The target is a head-tail adaptor protein from Alphaproteobacteria, possibly a single domain of it.

Target sequence: MAVLTMTMMKAGAMRHQITLERMTETVQPSGAVTQIWASYATPRAEVVQQELTDYLSGAGEGTTGTIAFRLWYVPNVSTADRITYNGATYAISGVLEIANGRGLEIRAVTQ

Starting nanobody, numbered sequentially along the chain: QVQLVESGGGLVQPGRSLRLSCAASGYSIRLADMAWYRQAPGKQRELVASITSRGSTKYADSVKGRFTISRDNGKNTVYLQMNSLKPEDTAVYYCNVIGFDYWGQGTQVTVSS

In silico complex, binder last:
């Protein structure tokens, strides 16, 4: 437990900035409902795993890329949220609380 | 070390009940979506039930009304209450953190007269 906590959180490795976004619905004056993704946090994160393949190659065969981030705790992150990072949008597939609640590991897949 | 440990399996007669537990260590499941899967010999692993971090549940059609998934975040544990067991429920049951490759070793459930 404590050993995993210490080895998982490395402040010096949090060199990347990511944007956490949450969808909200807006009713337009016409009565139409639109979905808007709004940023609610821009934390720094470590990229701890990245398997981004085939989507950038343009094959059309639909290979889902995955990425994992570690960051200091941000409240209310859920799998309904998404991440933008380096110009790409990722659907959050899993969230784990780590480092005795001081941090998060987020797994995400390209959209 | 990140571990999921399933327990509570066994040999039971049809119509009886079992309660499976999945204890997580090395991280908190409070924010995680969790699932139970099962795998019978010679078959692919199939989803049995899932529960979101907020408590919403889903079930395979074959177990609806008989199985109940629940969680106790304070004990870092997920449960599967299995009632009215049938021979077709015989399988190794695994818990999983959805979106992650964390799996336990499984617990055997055998329903036979």
């Amino acid at each position: 437990m404590a050993v995993l906590t210490m080895t998982m959180m490395k402040a010096g490795a949090m060199r990347h900035q990511i944007t956490l976004e949450r969808m909200t619905e807006t009713v337009q004056p016409s009565g139409a409902v639109t979905q808007i993704w709004a940023s609610y946090a821009t934390p720094r994160a470590e990229v701890v795993q990245q398997e981004l393949t085939d989507y950038l190659s343009g094959a059309g065969e639909g290979t889902t890329g995955t990425i994992a981030f570690r960051l200091w705790y941000v409240p209310n992150v859920s799998t309904a949220d998404r991440i933008t990072y380096n110009g790409a949008t990722y659907a959050i597939s899993g969230v784990l609380e780590i480092a005795n609640g001081r941090g998060l590991e987020i797994r995400a897949v390209t959209q | 070390q990140v571990q999921l440990v399933e327990s509570g399996g066994g040999l039971v007669q049809p119509g009886r009940s079992l309660r499976l537990s999945c204890a997580a260590s090395g991280y908190s499941i409070r924010l995680a979506d969790m699932a139970w899967y099962r795998q019978a010999p010679g078959k692919q692993r199939e989803l049995v039930a899932s529960i979101t971090s907020r408590g919403s549940t889903k079930y395979a059609d074959s177990v609806k009304g008989r199985f109940t998934i629940s969680r106790d975040n304070g004990k870092n544990t997920v449960y599967l209450q299995m009632n009215s067991l049938k021979p077709e429920d015989t399988a190794v049951y695994y818990c999983n953190v959805i979106g992650f490759d964390y799996w336990g070793q499984g617990t055997q459930v055998t329903v036979s007269s």

Every structure and binding outcome here is predicted by computation, and none has been measured.

Q: What does Y27L do in the nanobody's CDR1?

A: The candidate is expected to be a weaker binder than the starting design. Y27 rests against the target's L96, whereas with leucine the nanobody cannot be placed reliably. Leucine is hydrophobic but shorter and has no polar tip, so it may lack the reach this site needs. The starting design remains the incumbent.

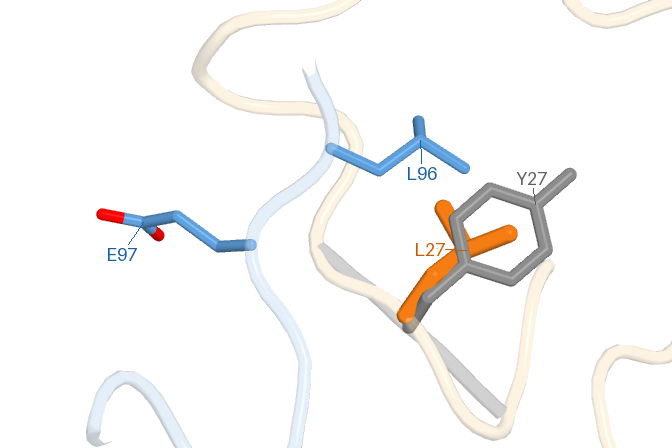
Y27L is shown near target L96 and E97, with the old side chain gray, the new one orange and target residues blue. In every panel, a dashed line is a polar contact in that particular model; only those that persist from model to model count as bonds in the text.

Q: How does L31I, also in CDR1, compare?

A: Predicted binding is about the same. L31 lies against target V95 and E97, and isoleucine keeps both contacts while adding L96. The two side chains match in size and hydrophobicity, which probably makes them interchangeable here. The incumbent keeps L31.

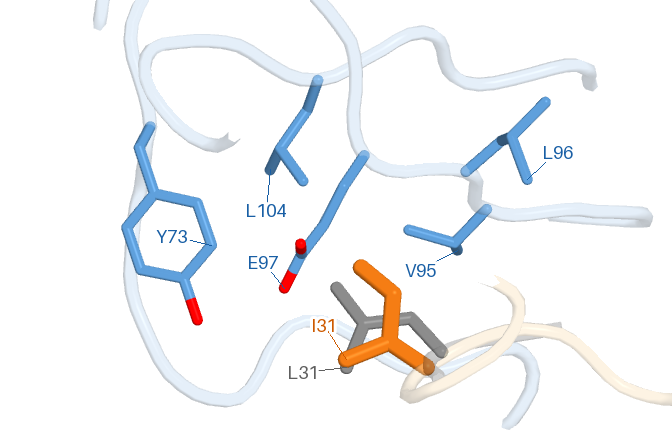
L31I is shown with target Y73, V95, L96, E97 and L104.

Q: What comes of G99L in CDR3?

A: This swap is predicted to destabilize the complex and is dropped. G99 only grazes the target's S93 and R107, and the leucine version has no dependable binding position. A bulky, branched side chain may need more room than there is beside the target's strand.

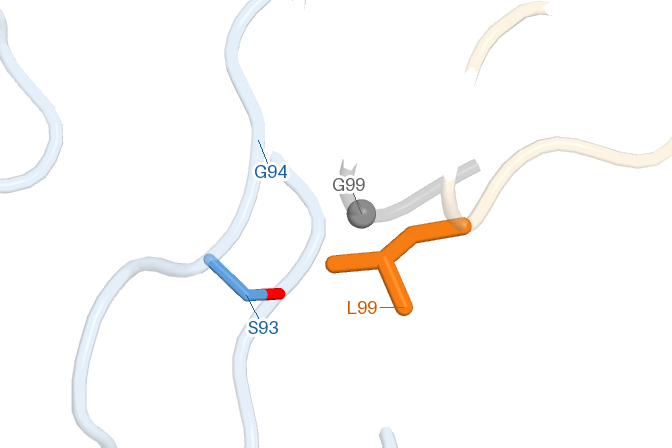
G99L is shown beside target S93 and G94.

Q: How does the nanobody fare with L31R?

A: It is expected to be a weaker binder, so leucine stays. Arginine might in principle pair with the target's E97, but no convincing arrangement of the complex emerges. The likely cost is replacing compact hydrophobic contact with target V95 by a long, charged side chain.

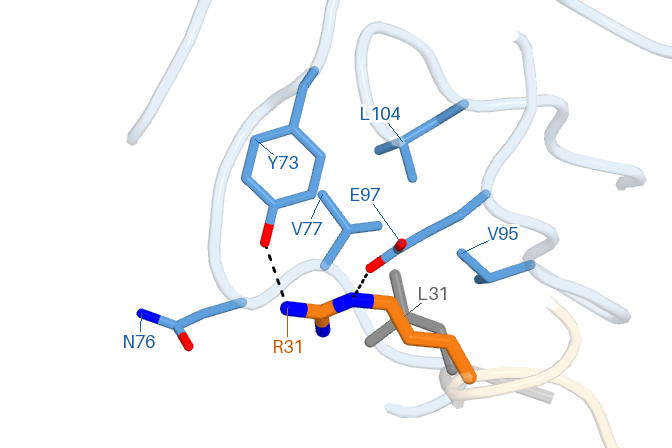
L31R is shown among target residues including Y73, V95, E97 and L104.

Q: What is the effect of F100H in CDR3?

A: The prediction is a less stable complex, and the incumbent stands. F100 spreads across the target's G94, V95, L96, E105 and R107, bridging two strands. With histidine the binding position becomes uncertain. Its smaller, more polar ring probably covers that surface less well.

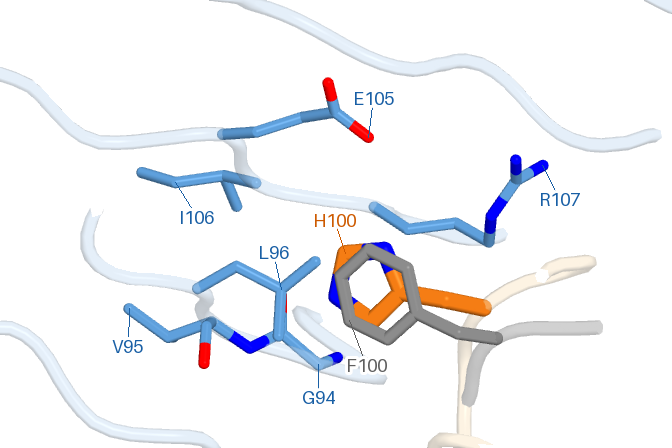
F100H is shown with target G94 to L96 and E105 to R107.

Q: What about R30H+F100T, which changes CDR1 and CDR3 together?

A: Weaker binding is expected, and neither swap is kept. The incumbent has a salt bridge from R30 to target E97 as well as the broad F100 contact, while this candidate has no clear placement. Histidine is shorter than arginine and mostly uncharged, and threonine is much smaller than phenylalanine. Either swap, or both, could be responsible.

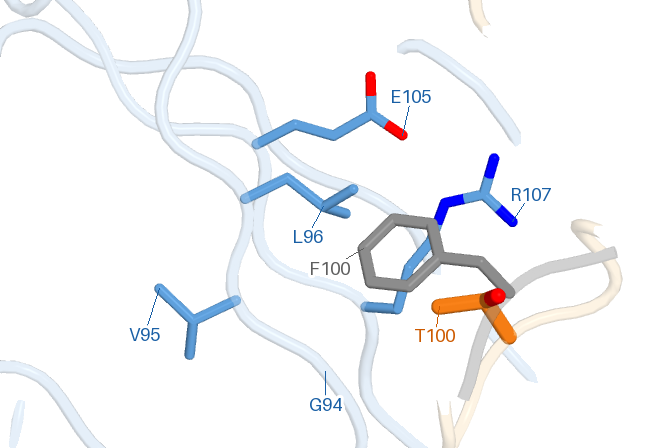
F100T is shown with target G94, V95, L96, E105 and R107.

Q: Where does F100S leave the design?

A: It is predicted to destabilize the complex and is set aside. The phenyl ring's contact with both target strands gives way to an unsettled interface. A small, polar serine presumably leaves most of that surface uncovered, and its hydroxyl offers too little in return.

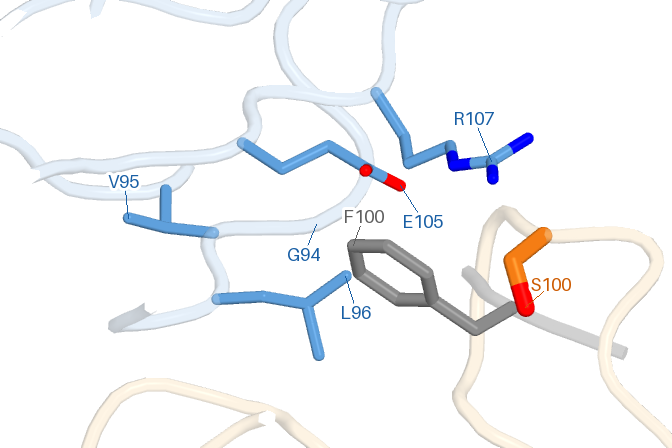
F100S is shown with target G94, V95, L96, E105 and R107.

Q: How does L31D+Y102V, in CDR1 and CDR3, turn out?

A: This candidate is expected to be a weaker binder, leaving the incumbent unchanged. Beforehand, L31 meets target V95 and E97 and Y102 leans on target L96; afterward, no trustworthy fit is found. Aspartate could repel the target's E97, and valine may fall short of L96, but their effects cannot be separated.

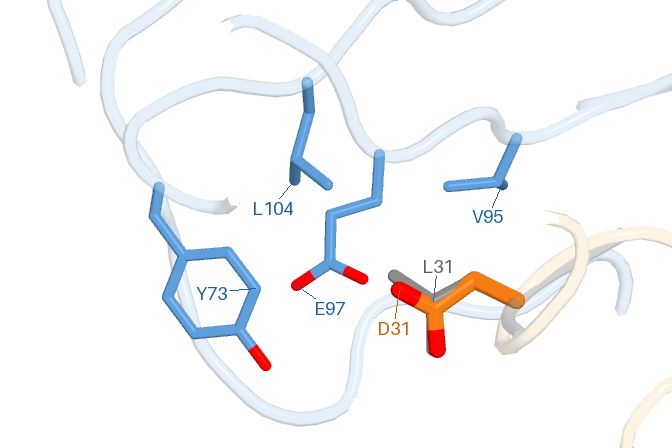
L31D is shown near target V95 and E97, with the variant superimposed on the earlier design's pose.

Q: What happens with G99S in CDR3?

A: The swap is predicted to stabilize the complex, and this candidate becomes the incumbent. Where glycine only brushed target S93 and R107, serine sits against S93 and hydrogen bonds to its backbone. Given the result with leucine, the site seems to have room for a small side chain.

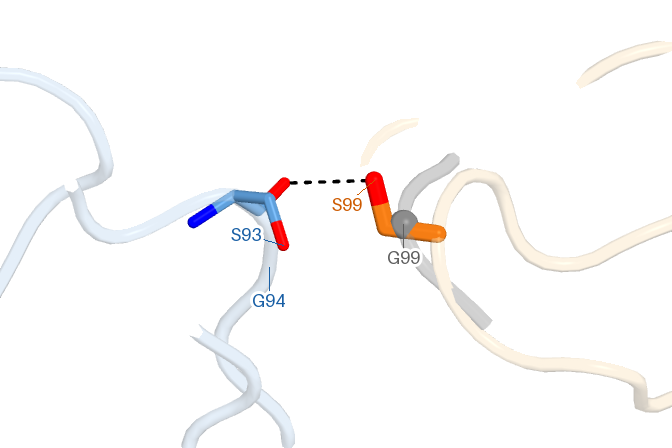
G99S is shown beside target S93 and G94.

Q: With S99 in place, what does F100Y do?

A: It yields what is expected to be a weaker binder, so F100 is retained. Tyrosine adds only a hydroxyl to the ring lying on target G94, V95, L96, E105 and R107, yet the docking becomes unreliable. The hydroxyl may crowd the site or be buried without a partner. Aromatic character alone appears insufficient.

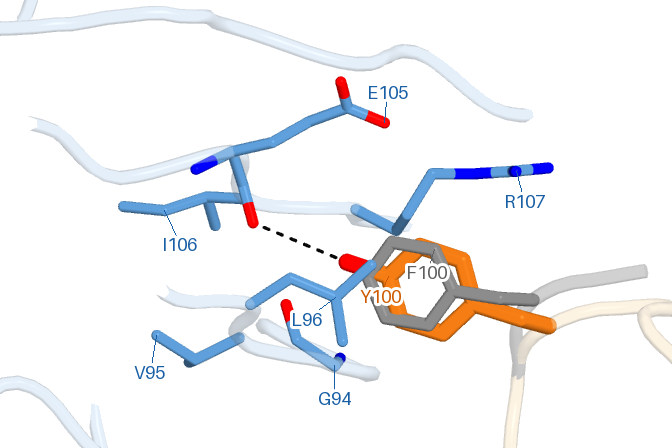
F100Y is shown with target G94 to L96 and E105 to R107.

Q: What follows from A32W in CDR1?

A: A large destabilization of the complex is predicted, and the swap is discarded. A32 lightly touches the target's V95 and L96, while the tryptophan version finds no consistent position. That light contact may reflect a narrow gap that a large ring would force open.

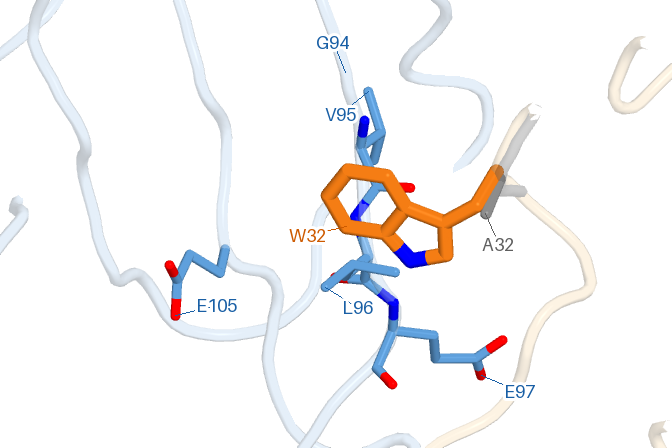
A32W is shown near target V95, L96 and E97, with the variant superimposed on the earlier design's pose.

Q: How does G26Q+S99G, in CDR1 and CDR3, measure up?

A: Little change in binding is expected, so the incumbent keeps G26 and S99. G26 has no steady contact, and Q26 just reaches the target's L4. Returning to G99 gives up the hydrogen bond to target S93, leaving faint contacts with S93, G94 and R107. Elsewhere, the nanobody's D33 gains a hydrogen bond to target T79, while its S28 loses a backbone hydrogen bond to target E97. These gains and losses may roughly cancel.

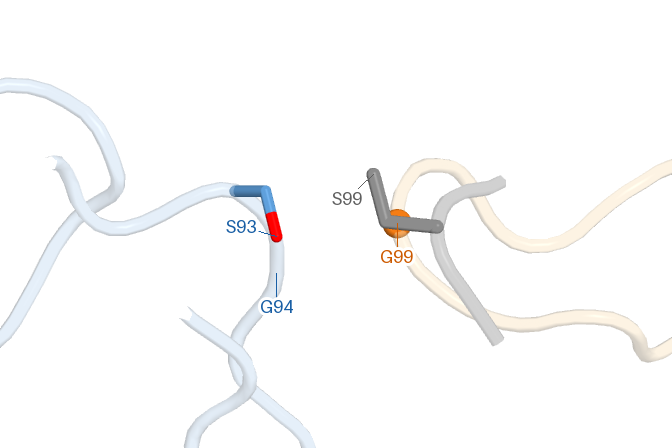
S99G is shown beside target S93 and G94.

Q: What is the outcome of S99A+D101P, both in CDR3?

A: The candidate is expected to be a stronger binder and takes over as the incumbent, with both swaps. A99 stays against target S93 without serine's hydrogen bond. P101 settles onto target R107, which D101 hardly touched, and the nanobody's Y102 gains a hydrogen bond to target E105. Proline may stiffen the loop and suit the nonpolar stretch of the arginine side chain, though neither swap can be credited alone.

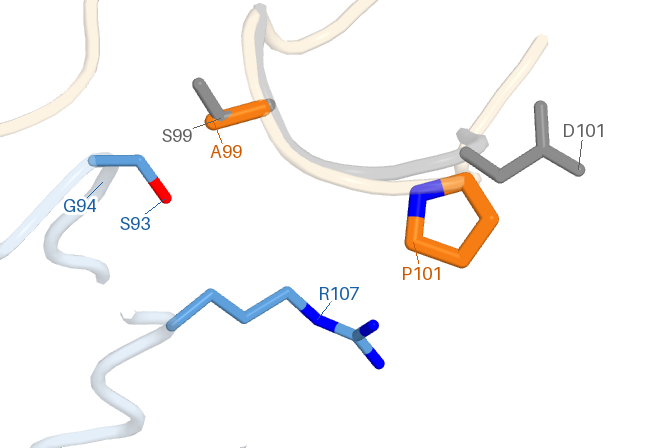
S99A and D101P are shown with target S93, G94 and R107.

Q: What does Y27E do in CDR1?

A: It is predicted to stabilize the complex greatly, making this candidate the incumbent. Y27 lay against target L96 and I98. E27 keeps the I98 contact and hydrogen bonds to the backbone of target T7 and A99, with a further hydrogen bond to T7. The nanobody's framework residue V2 now meets target L96. Meanwhile, the nanobody's S28 loses its backbone bond to target E97, and its Y102 loses both the L96 contact and the bond to E105.

A carboxylate is a good acceptor for backbone NH and hydroxyl groups, so anchoring these target loops plausibly outweighs the losses. Leucine could offer no such bonds.

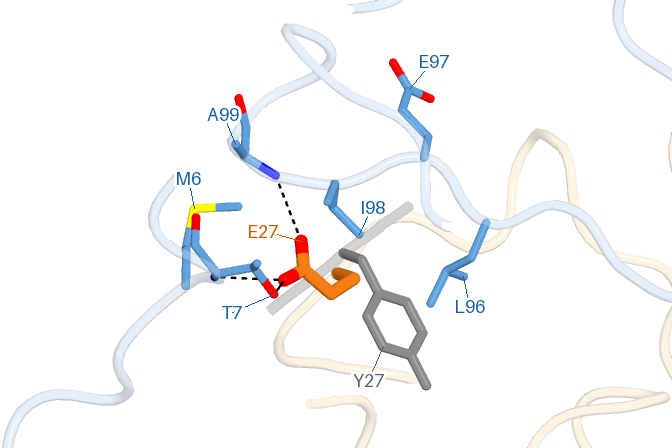
Y27E is shown with target M6, T7 and L96 to A99.

Q: And what about A32E, also in CDR1?

A: A much weaker binder is expected, and alanine stays. Its glancing contact with target V95 and L96 is replaced by an interface too uncertain to describe. Glutamate would bring bulk and charge to a hydrophobic spot. Since tryptophan also fares badly, limited space is the simplest shared explanation.

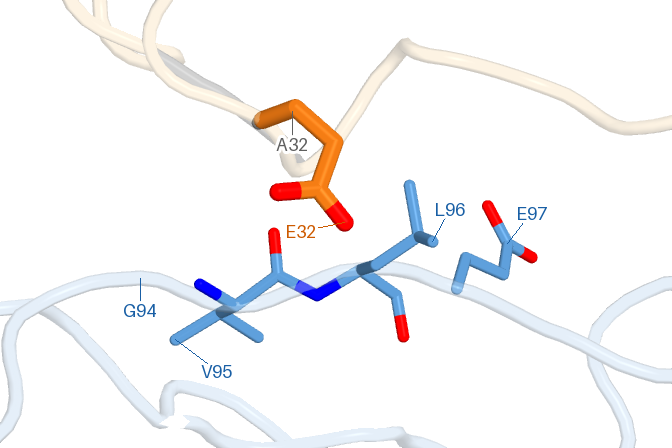
A32E is shown near target V95, L96 and E97, with the variant superimposed on the earlier design's pose.

Q: What difference does R54N make in CDR2?

A: Predicted stability is essentially unchanged, and the incumbent keeps R54. Neither arginine nor asparagine makes lasting contact with the target, which is probably why removing the charge matters so little.

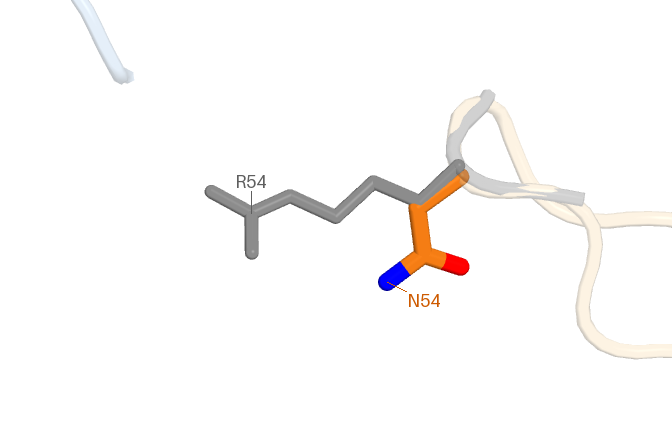
R54N is shown with no target residue close enough to be drawn.

Q: Which design is best overall?

A: It is the one carrying Y27E+G99A+D101P relative to the start. It is expected to be a far stronger binder than the starting nanobody, and its interface is predicted with confidence.

Final sequence: QVQLVESGGGLVQPGRSLRLSCAASGESIRLADMAWYRQAPGKQRELVASITSRGSTKYADSVKGRFTISRDNGKNTVYLQMNSLKPEDTAVYYCNVIAFPYWGQGTQVTVSS

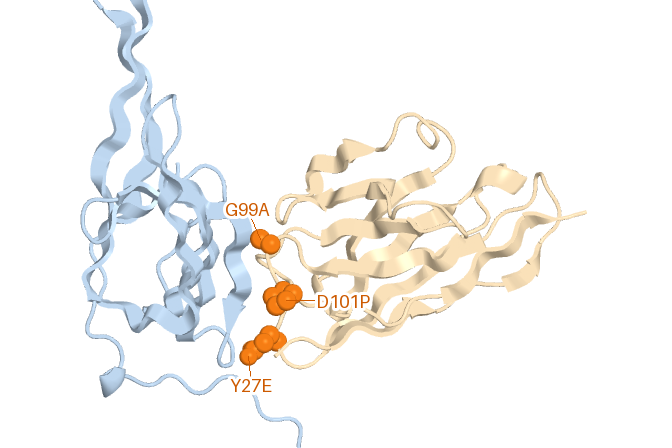
The whole final complex is shown with the target pale blue, the binder pale orange and the side chains that differ from the start as orange spheres.

Q: What does this target want from a binder?

A: The predictions favor CDR1 and CDR3 lying along the target's S93 to I98 strand, with CDR3 reaching across to E105 and R107. On the nanobody, they favor phenylalanine at 100, leucine or isoleucine at 31 against target V95, and glutamate at 27 to hydrogen bond with target T7 and A99. Position 99 suits a small residue, either serine or alanine paired with P101 against target R107. The nanobody's R30 keeps its salt bridge to target E97 and its V2 covers target L96, though neither is tested alone.

The predictions argue against enlarging the nanobody's A32, placing leucine at 27 or 99, putting charge at 31, or replacing F100 with a smaller or more polar residue, even tyrosine. Overall, they favor snug nonpolar contact along the target's strands, with hydrogen bond acceptors reaching its adjoining loops.